# Reshaping a nanobody against Pseudomonas Tsi6

A lysine juts from a helix of this Tsi6 domain-containing protein from Pseudomonas, with a glutamate and an aspartate close by. Around it lies a largely helical surface that mixes charged side chains with small hydrophobic patches. Our binder is a 123-residue nanobody modelled against that surface. Every structure here, and every verdict on whether binding rises, falls or holds, is computed rather than measured.

Target: MKPTTPLEYVDKALALAIDRQNRIPGFPVYATVIDQLKYIRAVFDGTEKDKSKLHRLTIGTIAAKEFEPTDEALAVALLHVYYIAEQSANGLKIRLPGEK

Starting nanobody: QVQLQESGGGLVQAGGSLRLSCTTSGLTLSNSYLSWFRQAPGEEREFVGAISGDTGGTDYADSVKGRFTISRDNAKNTFYLQMNSLKTEDTAVYYCAALQWDPSNSFDITLYWGQGTQVTVSS

Predicted structure:
Amino acid sequence: MKPTTPLEYVDKALALAIDRQNRIPGFPVYATVIDQLKYIRAVFDGTEKDKSKLHRLTIGTIAAKEFEPTDEALAVALLHVYYIAEQSANGLKIRLPGEK
Amino acid sequence: QVQLQESGGGLVQAGGSLRLSCTTSGLTLSNSYLSWFRQAPGEEREFVGAISGDTGGTDYADSVKGRFTISRDNAKNTFYLQMNSLKTEDTAVYYCAALQWDPSNSFDITLYWGQGTQVTVSS
């Protein structure tokens, strides 16, 4: 089975990213990813009303350049979140990864 | 103080089953994303699966889909990993983890870890 809500996708990515940071605490890219994921989570749960930073996310680029060759699980989780966040940024009806 | 403690690990023959429990204190499961990770010797720690404490929605690594099931009992502050059709490659230390958020501060998010429990699957 796979995540069934936007929040579940973000929480999976957060759990992975925080685990990686705990194992390699000196790699600053994990902190950048975690900060963006926390912002996205706050937008998705409605506690953050300012959606303007969704247009400035870098987690998609980070996933493709840093993690796709080295940490596929984290890369995929970040790309799923980016896919959902991009739709939200453009005011679209959210479709989850793999939905028609 | 948040604490997670795994139990139920041990030695089992391939094809067998085990049920792991993660008993928690100091956190609210309905504000948590509850997950299992595992680490074999010489390997990186890998995600096994998770359950949303809020919705009950689940997700699993491809290597365990159809064999492992996660459930939770919010009233007992406990969540579980039922492992069926075990294989020798499932041998690892299993860790429970809880991603806890504060509903009044969306940026106050912490991942808490258990101590780990050994699962050994013999052929």
């Amino acid at each position: 089975m796979k995540p069934t809500t936007p929040l579940e996708y973000v929480d999976k990515a957060l759990a992975l990213a925080i685990d990686r940071q705990n194992r390699i605490p000196g790699f600053p890219v994990y902190a950048t990813v975690i900060d963006q994921l926390k912002y996205i989570r706050a937008v998705f749960d409605g506690t953050e009303k300012d959606k303007s930073k969704l247009h400035r996310l870098t987690i998609g680029t980070i996933a493709a350049k840093e993690f796709e060759p080295t940490d596929e699980a984290l890369a995929v989780a970040l790309l799923h979140v980016y896919y959902i966040a991009e739709q939200s940024a453009n005011g679209l009806k959210i479709r989850l990864p793999g939905e028609k | 103080q948040v604490q997670l403690q795994e139990s139920g690990g041990g030695l089992v023959q391939a094809g067998g089953s085990l049920r792991l429990s993660c008993t928690t204190s100091g956190l609210t499961l309905s504000n948590s994303y509850l997950s299992w990770f595992r680490q074999a010797p010489g390997e990186e720690r890998e995600f096994v699966g998770a359950i949303s404490g809020d919705t009950g929605g689940t997700d699993y690594a491809d290597s365990v889909k159809g064999r492992f099931t996660i459930s939770r009992d919010n009233a007992k502050n406990t969540f579980y990993l039922q492992m069926n059709s075990l294989k020798t490659e499932d041998t690892a230390v299993y860790y429970c983890a809880a991603l806890q958020w504060d509903p009044s501060n969306s940026f106050d998010i912490t991942l808490y870890w258990g101590q780990g429990t050994q699962v050994t699957v013999s052929s």

Numbering runs sequentially along each chain, with no antibody scheme. That lysine is target K12, and its acidic neighbors are E8 and D11. All substitutions are in the nanobody, and each variant is built from and compared with the parent sequence, the best design so far.

## D59Y

Is the predicted effect of D59Y on affinity positive, negative or null? Strongly negative. In the parent sequence, this CDR2 aspartate lies against target K2 and P3 and forms a salt bridge with K12. With tyrosine, no reliable complex emerges. The lost charge, the added bulk or both could be responsible, and D59 stays.

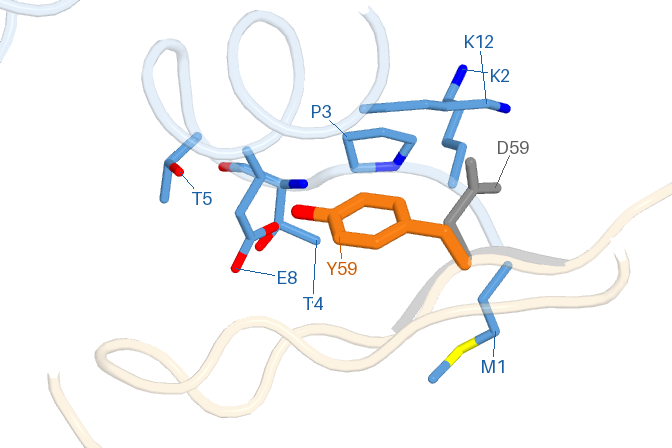
D59Y laid onto the parent's pose near target K2, P3 and K12, with the old side chain gray, the new one orange and target residues blue. Only one of the repeated predictions is pictured each time, with dashes for its possible hydrogen bonds; the description keeps to bonds found in a majority of the models.

## T58P

Does T58P weaken or strengthen the modelled grip? It weakens it greatly. T58, also in CDR2, only grazes the target's first residues, yet the proline variant has no dependable binding mode. Proline restricts the backbone and removes an amide hydrogen, so it may distort the strand that positions binder D59.

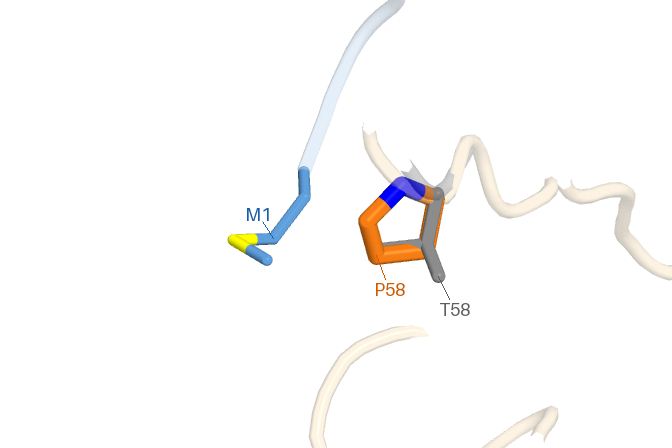
T58P laid onto the parent's pose, beside target M1.

## D54S

Is D54S likely to harm binding? No, it is predicted to help. Neither residue at this CDR2 position makes lasting contact with the target, and binder Y33 actually loses its packing on target A15, so the contacts do not explain the gain. Shedding a negative charge from the loop that faces target E8 is one possible reason. This variant becomes the parent sequence.

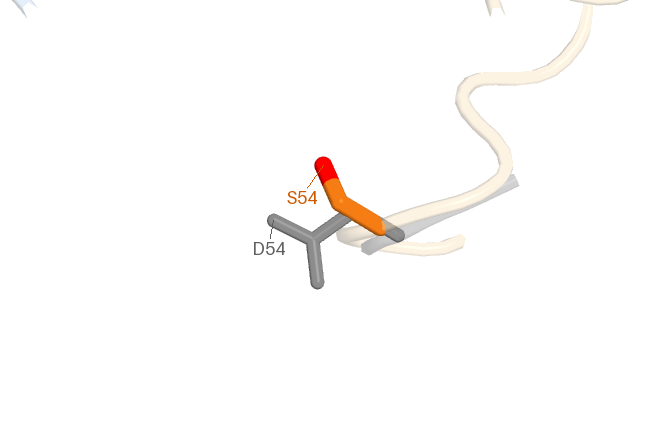
D54S, with no target residue near enough to be drawn.

## S52I, F107W and L111M

What is the computed effect of S52I, F107W and L111M together? Sharply negative. In CDR2, I52 rests on target E8 as the serine did. In CDR3, W107 extends its packing from target K38 and Y39 to A42 and E48 but gives up the backbone hydrogen bond to K38. M111 keeps target A15 and I18 while losing D19.

Some packing appears elsewhere, but hydrogen bonds from binder T55 to target E8 and from binder Y60 to target M1 disappear. The new packing may be poor payment for those bonds, though no single substitution can be blamed. None is kept.

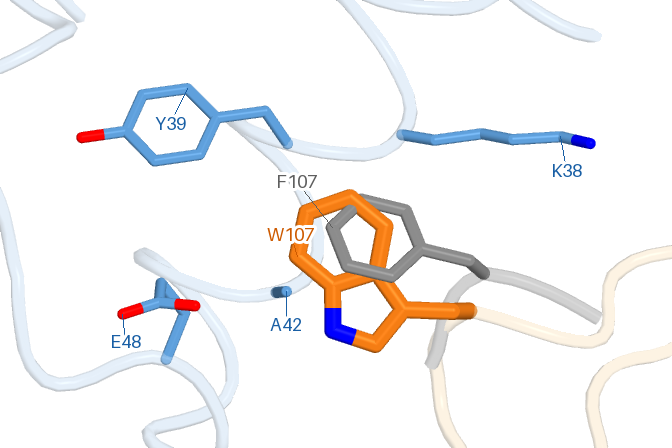
F107W among target K38, Y39, A42 and E48.

## Q100V and W101Q

Do Q100V and W101Q loosen or tighten the predicted hold? They tighten it. Position 100 in CDR3 has no persistent target contact before or after. At 101, tryptophan packing on target R41 gives way to a glutamine hydrogen bond, a natural match for arginine's donor groups.

That may outweigh losing the bond from binder S106 to target T47 and the packing of binder F107 on target Y39, although the valine could also contribute. Both substitutions join the parent sequence.

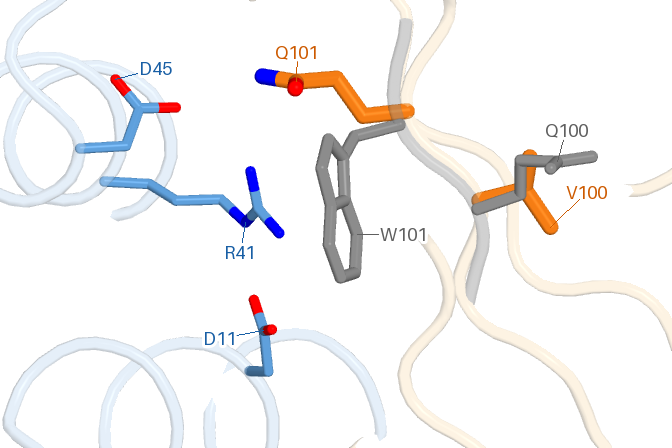
W101Q and Q100V with target D11, R41 and D45.

## S52K

Should we expect S52K to hurt binding? Yes, badly. Binder S52 sits against target E8, so a lysine looks like a ready salt bridge partner, but the variant yields no convincing complex. The spot may simply be too tight for a long side chain, whatever its charge.

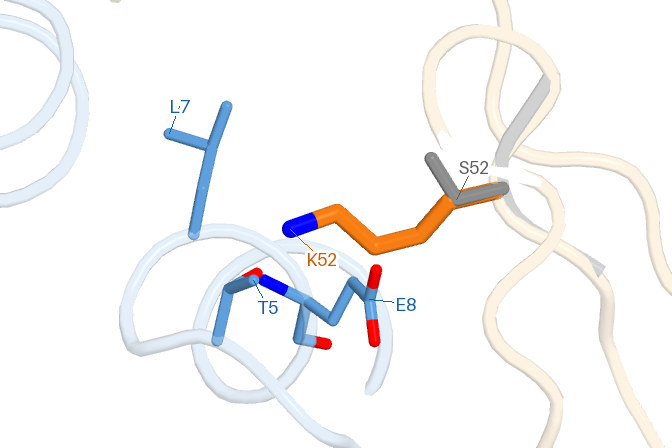
S52K laid onto the parent's pose near target T5, L7 and E8.

## Y33R and S52R

Is the modelled effect of Y33R with S52R positive or negative? Heavily negative. Y33 in CDR1 packs on target D11 and K12, while S52 touches E8. Both arginines would have acidic neighbors, yet no trustworthy pose is found. Crowding is plausible, but this pair cannot tell us which position objects.

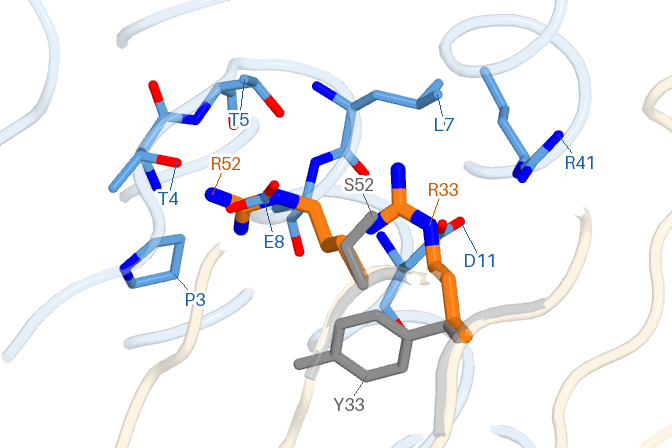
Y33R and S52R laid onto the parent's pose near target E8, D11 and R41.

## D59M

Does D59M weaken or strengthen predicted binding? It weakens it severely. Methionine still touches target K12 and trades K2 and P3 for T4, E8 and Y9, but it cannot form the salt bridge. Two different uncharged replacements now fare poorly, which suggests that the aspartate's charge matters more than extra packing.

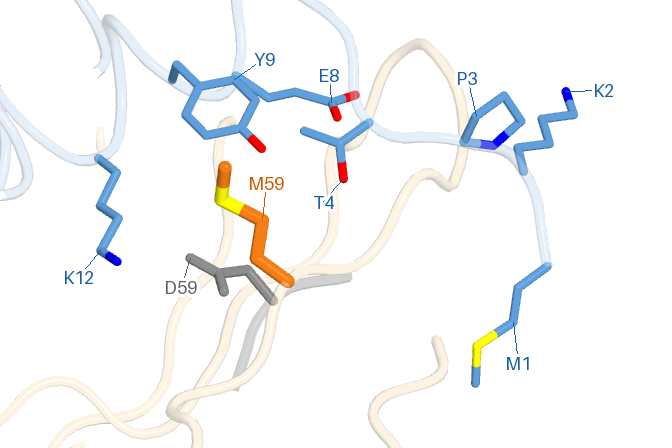
D59M with target K2, P3, T4, E8, Y9 and K12.

## T55K

Is T55K likely to be harmful? Yes, predicted binding falls. The CDR2 threonine hydrogen-bonds to target E8, whereas lysine settles on no partner. Binder S52 picks up a bond to E8 and binder S106 regains target T47, while binder Y60 slips off target M1. A short, well-placed hydroxyl seems to serve E8 better than a flexible positive charge, so T55 stays.

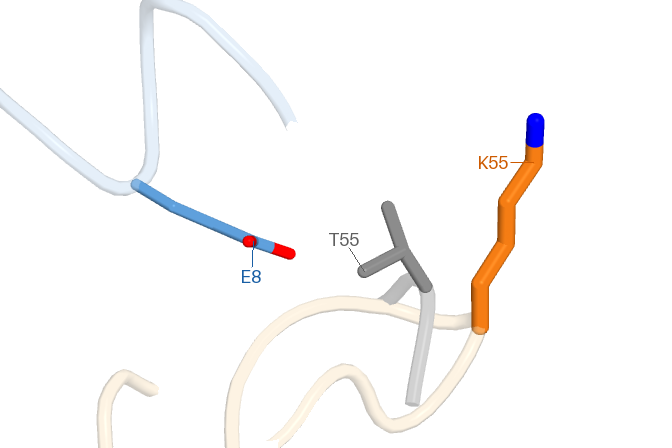
T55K beside target E8.

## Y33R

What does Y33R alone do to computed affinity? It lowers it drastically. With the tyrosine ring gone from target D11 and K12, the nanobody has no well-defined placement, so this substitution is damaging even without S52R. Arginine might pair with D11, but it would also bring positive charge next to K12.

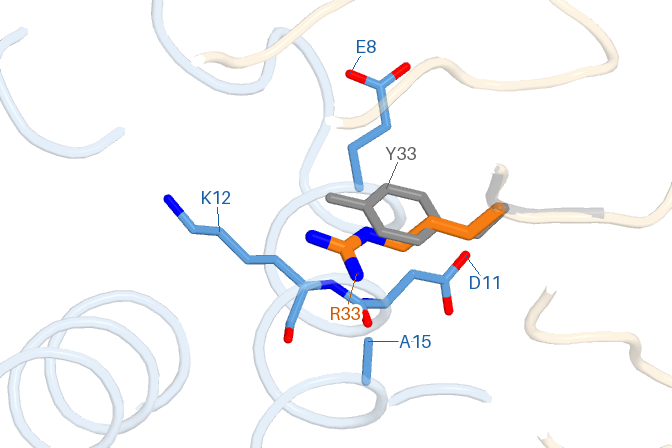
Y33R laid onto the parent's pose near target E8, D11, K12 and A15.

## L99F

Does L99F loosen or tighten the modelled grip? It loosens it greatly. L99 in CDR3 nestles against target D11 and L14, and the phenylalanine variant gives no credible complex. Both side chains are hydrophobic, so shape is the likelier problem: a rigid ring may not fit where leucine does.

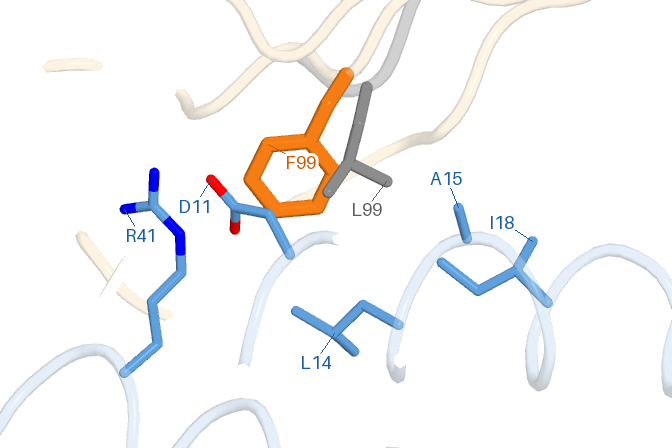
L99F with target D11, L14, A15, I18 and R41.

## L111I

Is L111I expected to damage binding? Yes, and by a lot. Leucine spans target A15, I18 and D19, while isoleucine reaches only A15 and I18, as methionine did. Binder F37 also loses target L16, and new hydrogen bonds from binder Q101 and S106 to target D45 and T47 do not make up the difference. Branching closer to the backbone may spoil the fit along this helix.

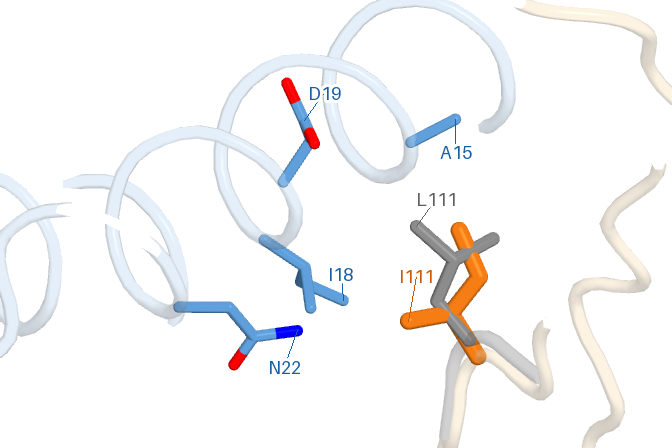
L111I against target A15, I18, D19 and N22.

## Y33L, T58D and Q101H

Is the predicted effect of Y33L, T58D and Q101H positive or negative? Deeply negative. They replace the ring on target D11 and K12, a threonine skimming the target's N-terminus, and the glutamine bonded to target R41. The complex can no longer be modelled with confidence, leaving no new contacts to apportion the blame.

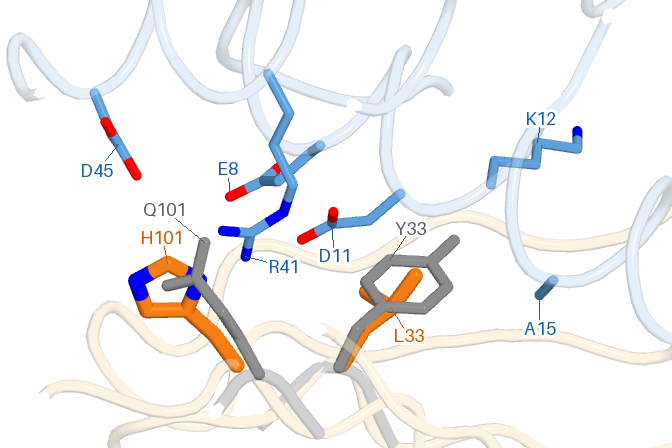
Y33L and Q101H laid onto the parent's pose near target D11, K12, R41 and D45.

## Y33A, S106T and I109L

Do Y33A, S106T and I109L weaken or strengthen computed binding? They weaken it dramatically. In the parent's CDR3, S106 brushes target A42 and T47, and I109 packs on target K38. The variant has no reliable pose. Stripping the ring from binder position 33 is the obvious suspect, but the two milder substitutions are not tested separately.

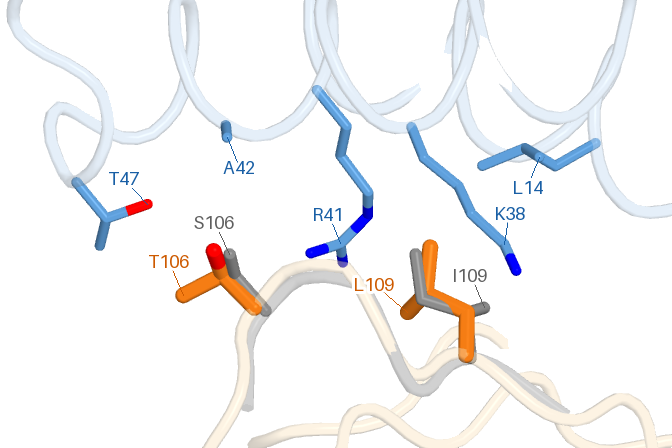
I109L and S106T near target K38, R41, A42 and T47.

## Y33L

Is Y33L by itself likely to be harmful? Yes, the predicted loss is large. Again no convincing complex forms, so this substitution could account for the earlier result with T58D and Q101H. Since uncharged leucine fares poorly just as arginine does, the common factor seems to be losing tyrosine's broad ring against target D11 and K12.

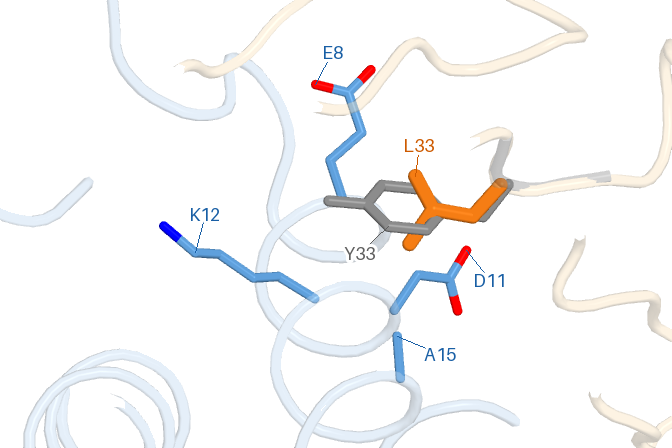
Y33L laid onto the parent's pose near target E8, D11, K12 and A15.

## L29I, F107Y and D108I

What is the modelled effect of L29I, F107Y and D108I on affinity? Positive. Positions 29 in CDR1 and 108 in CDR3 make no sustained target contact in either form. Y107 keeps the backbone hydrogen bond and packing at target K38, adds packing on Y39 and A42, and hydrogen-bonds to E48. Binder S106 also recovers its bond to target T47.

Tyrosine offers the most visible explanation, with a hydroxyl that phenylalanine lacks and without the backbone bond loss seen in the tryptophan variant. The isoleucines could still help indirectly, and all three enter the parent sequence.

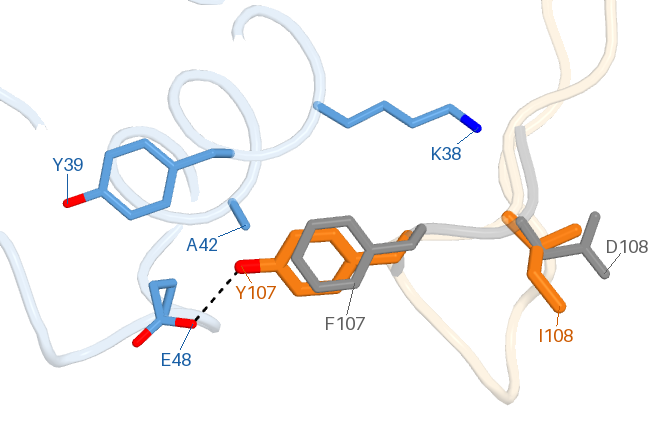
F107Y and D108I with target K38, Y39, A42 and E48.

## G57E and T58R

Do G57E and T58R loosen or tighten the predicted hold? They loosen it considerably. In CDR2, G57 lightly touches target T4 and E8, and its replacement packs on T4. R58 merely grazes target M1, where threonine grazed K2. Binder D59 loses its packing on target K12, so the pair may disturb that neighboring anchor. Neither is kept.

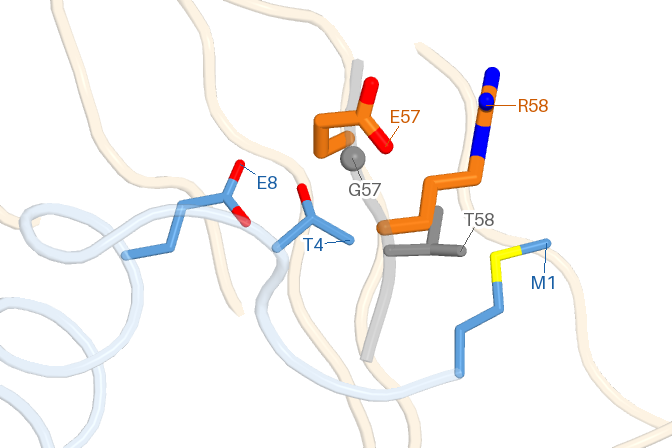
G57E and T58R near target M1, T4 and E8.

## What this target wants

The best design carries L29I, D54S, Q100V, W101Q, F107Y and D108I. It has a confidently modelled interface and is predicted to bind far better than the starting nanobody.

Final nanobody: QVQLQESGGGLVQAGGSLRLSCTTSGLTISNSYLSWFRQAPGEEREFVGAISGSTGGTDYADSVKGRFTISRDNAKNTFYLQMNSLKTEDTAVYYCAALVQDPSNSYIITLYWGQGTQVTVSS

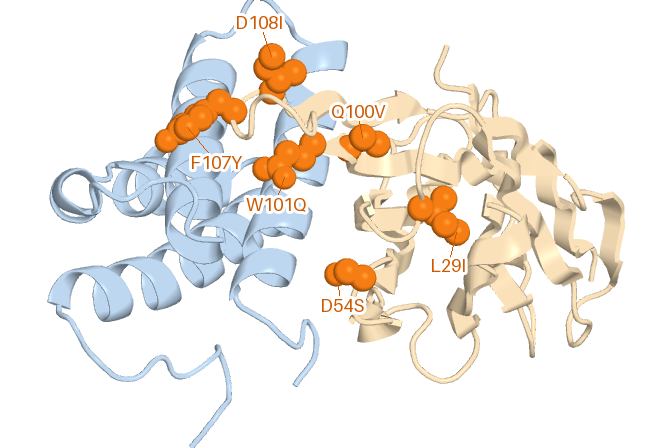
The final complex, with the target pale blue, the binder pale orange and side chains that differ from the start as orange spheres.

The predictions favor an acidic side chain at binder 59 to pair with target K12, a tyrosine at 33 across D11 and K12, and small polar residues at 52 and 55 beside E8. They favor leucine at binder 99 and 111, fitted against target L14, A15 and I18. Framework salt bridges from binder E44 to target R23 and from binder R45 to target D19 persist in the final model, though no variant tests them.

Toward the CDR3 tip, the preferred design offers hydrogen bonds: glutamine at 101 for target R41, serine at 106 for T47, and tyrosine at 107 for K38 and E48. The glutamine and tyrosine each arrive with other substitutions, so their individual worth remains an inference.

The predictions discourage adding long positive side chains just because target E8 or D11 is near, putting proline at binder 58, and trading the salt bridge at 59 for more packing. They also warn against assuming that one hydrophobic residue can stand in for another at 99 or 111.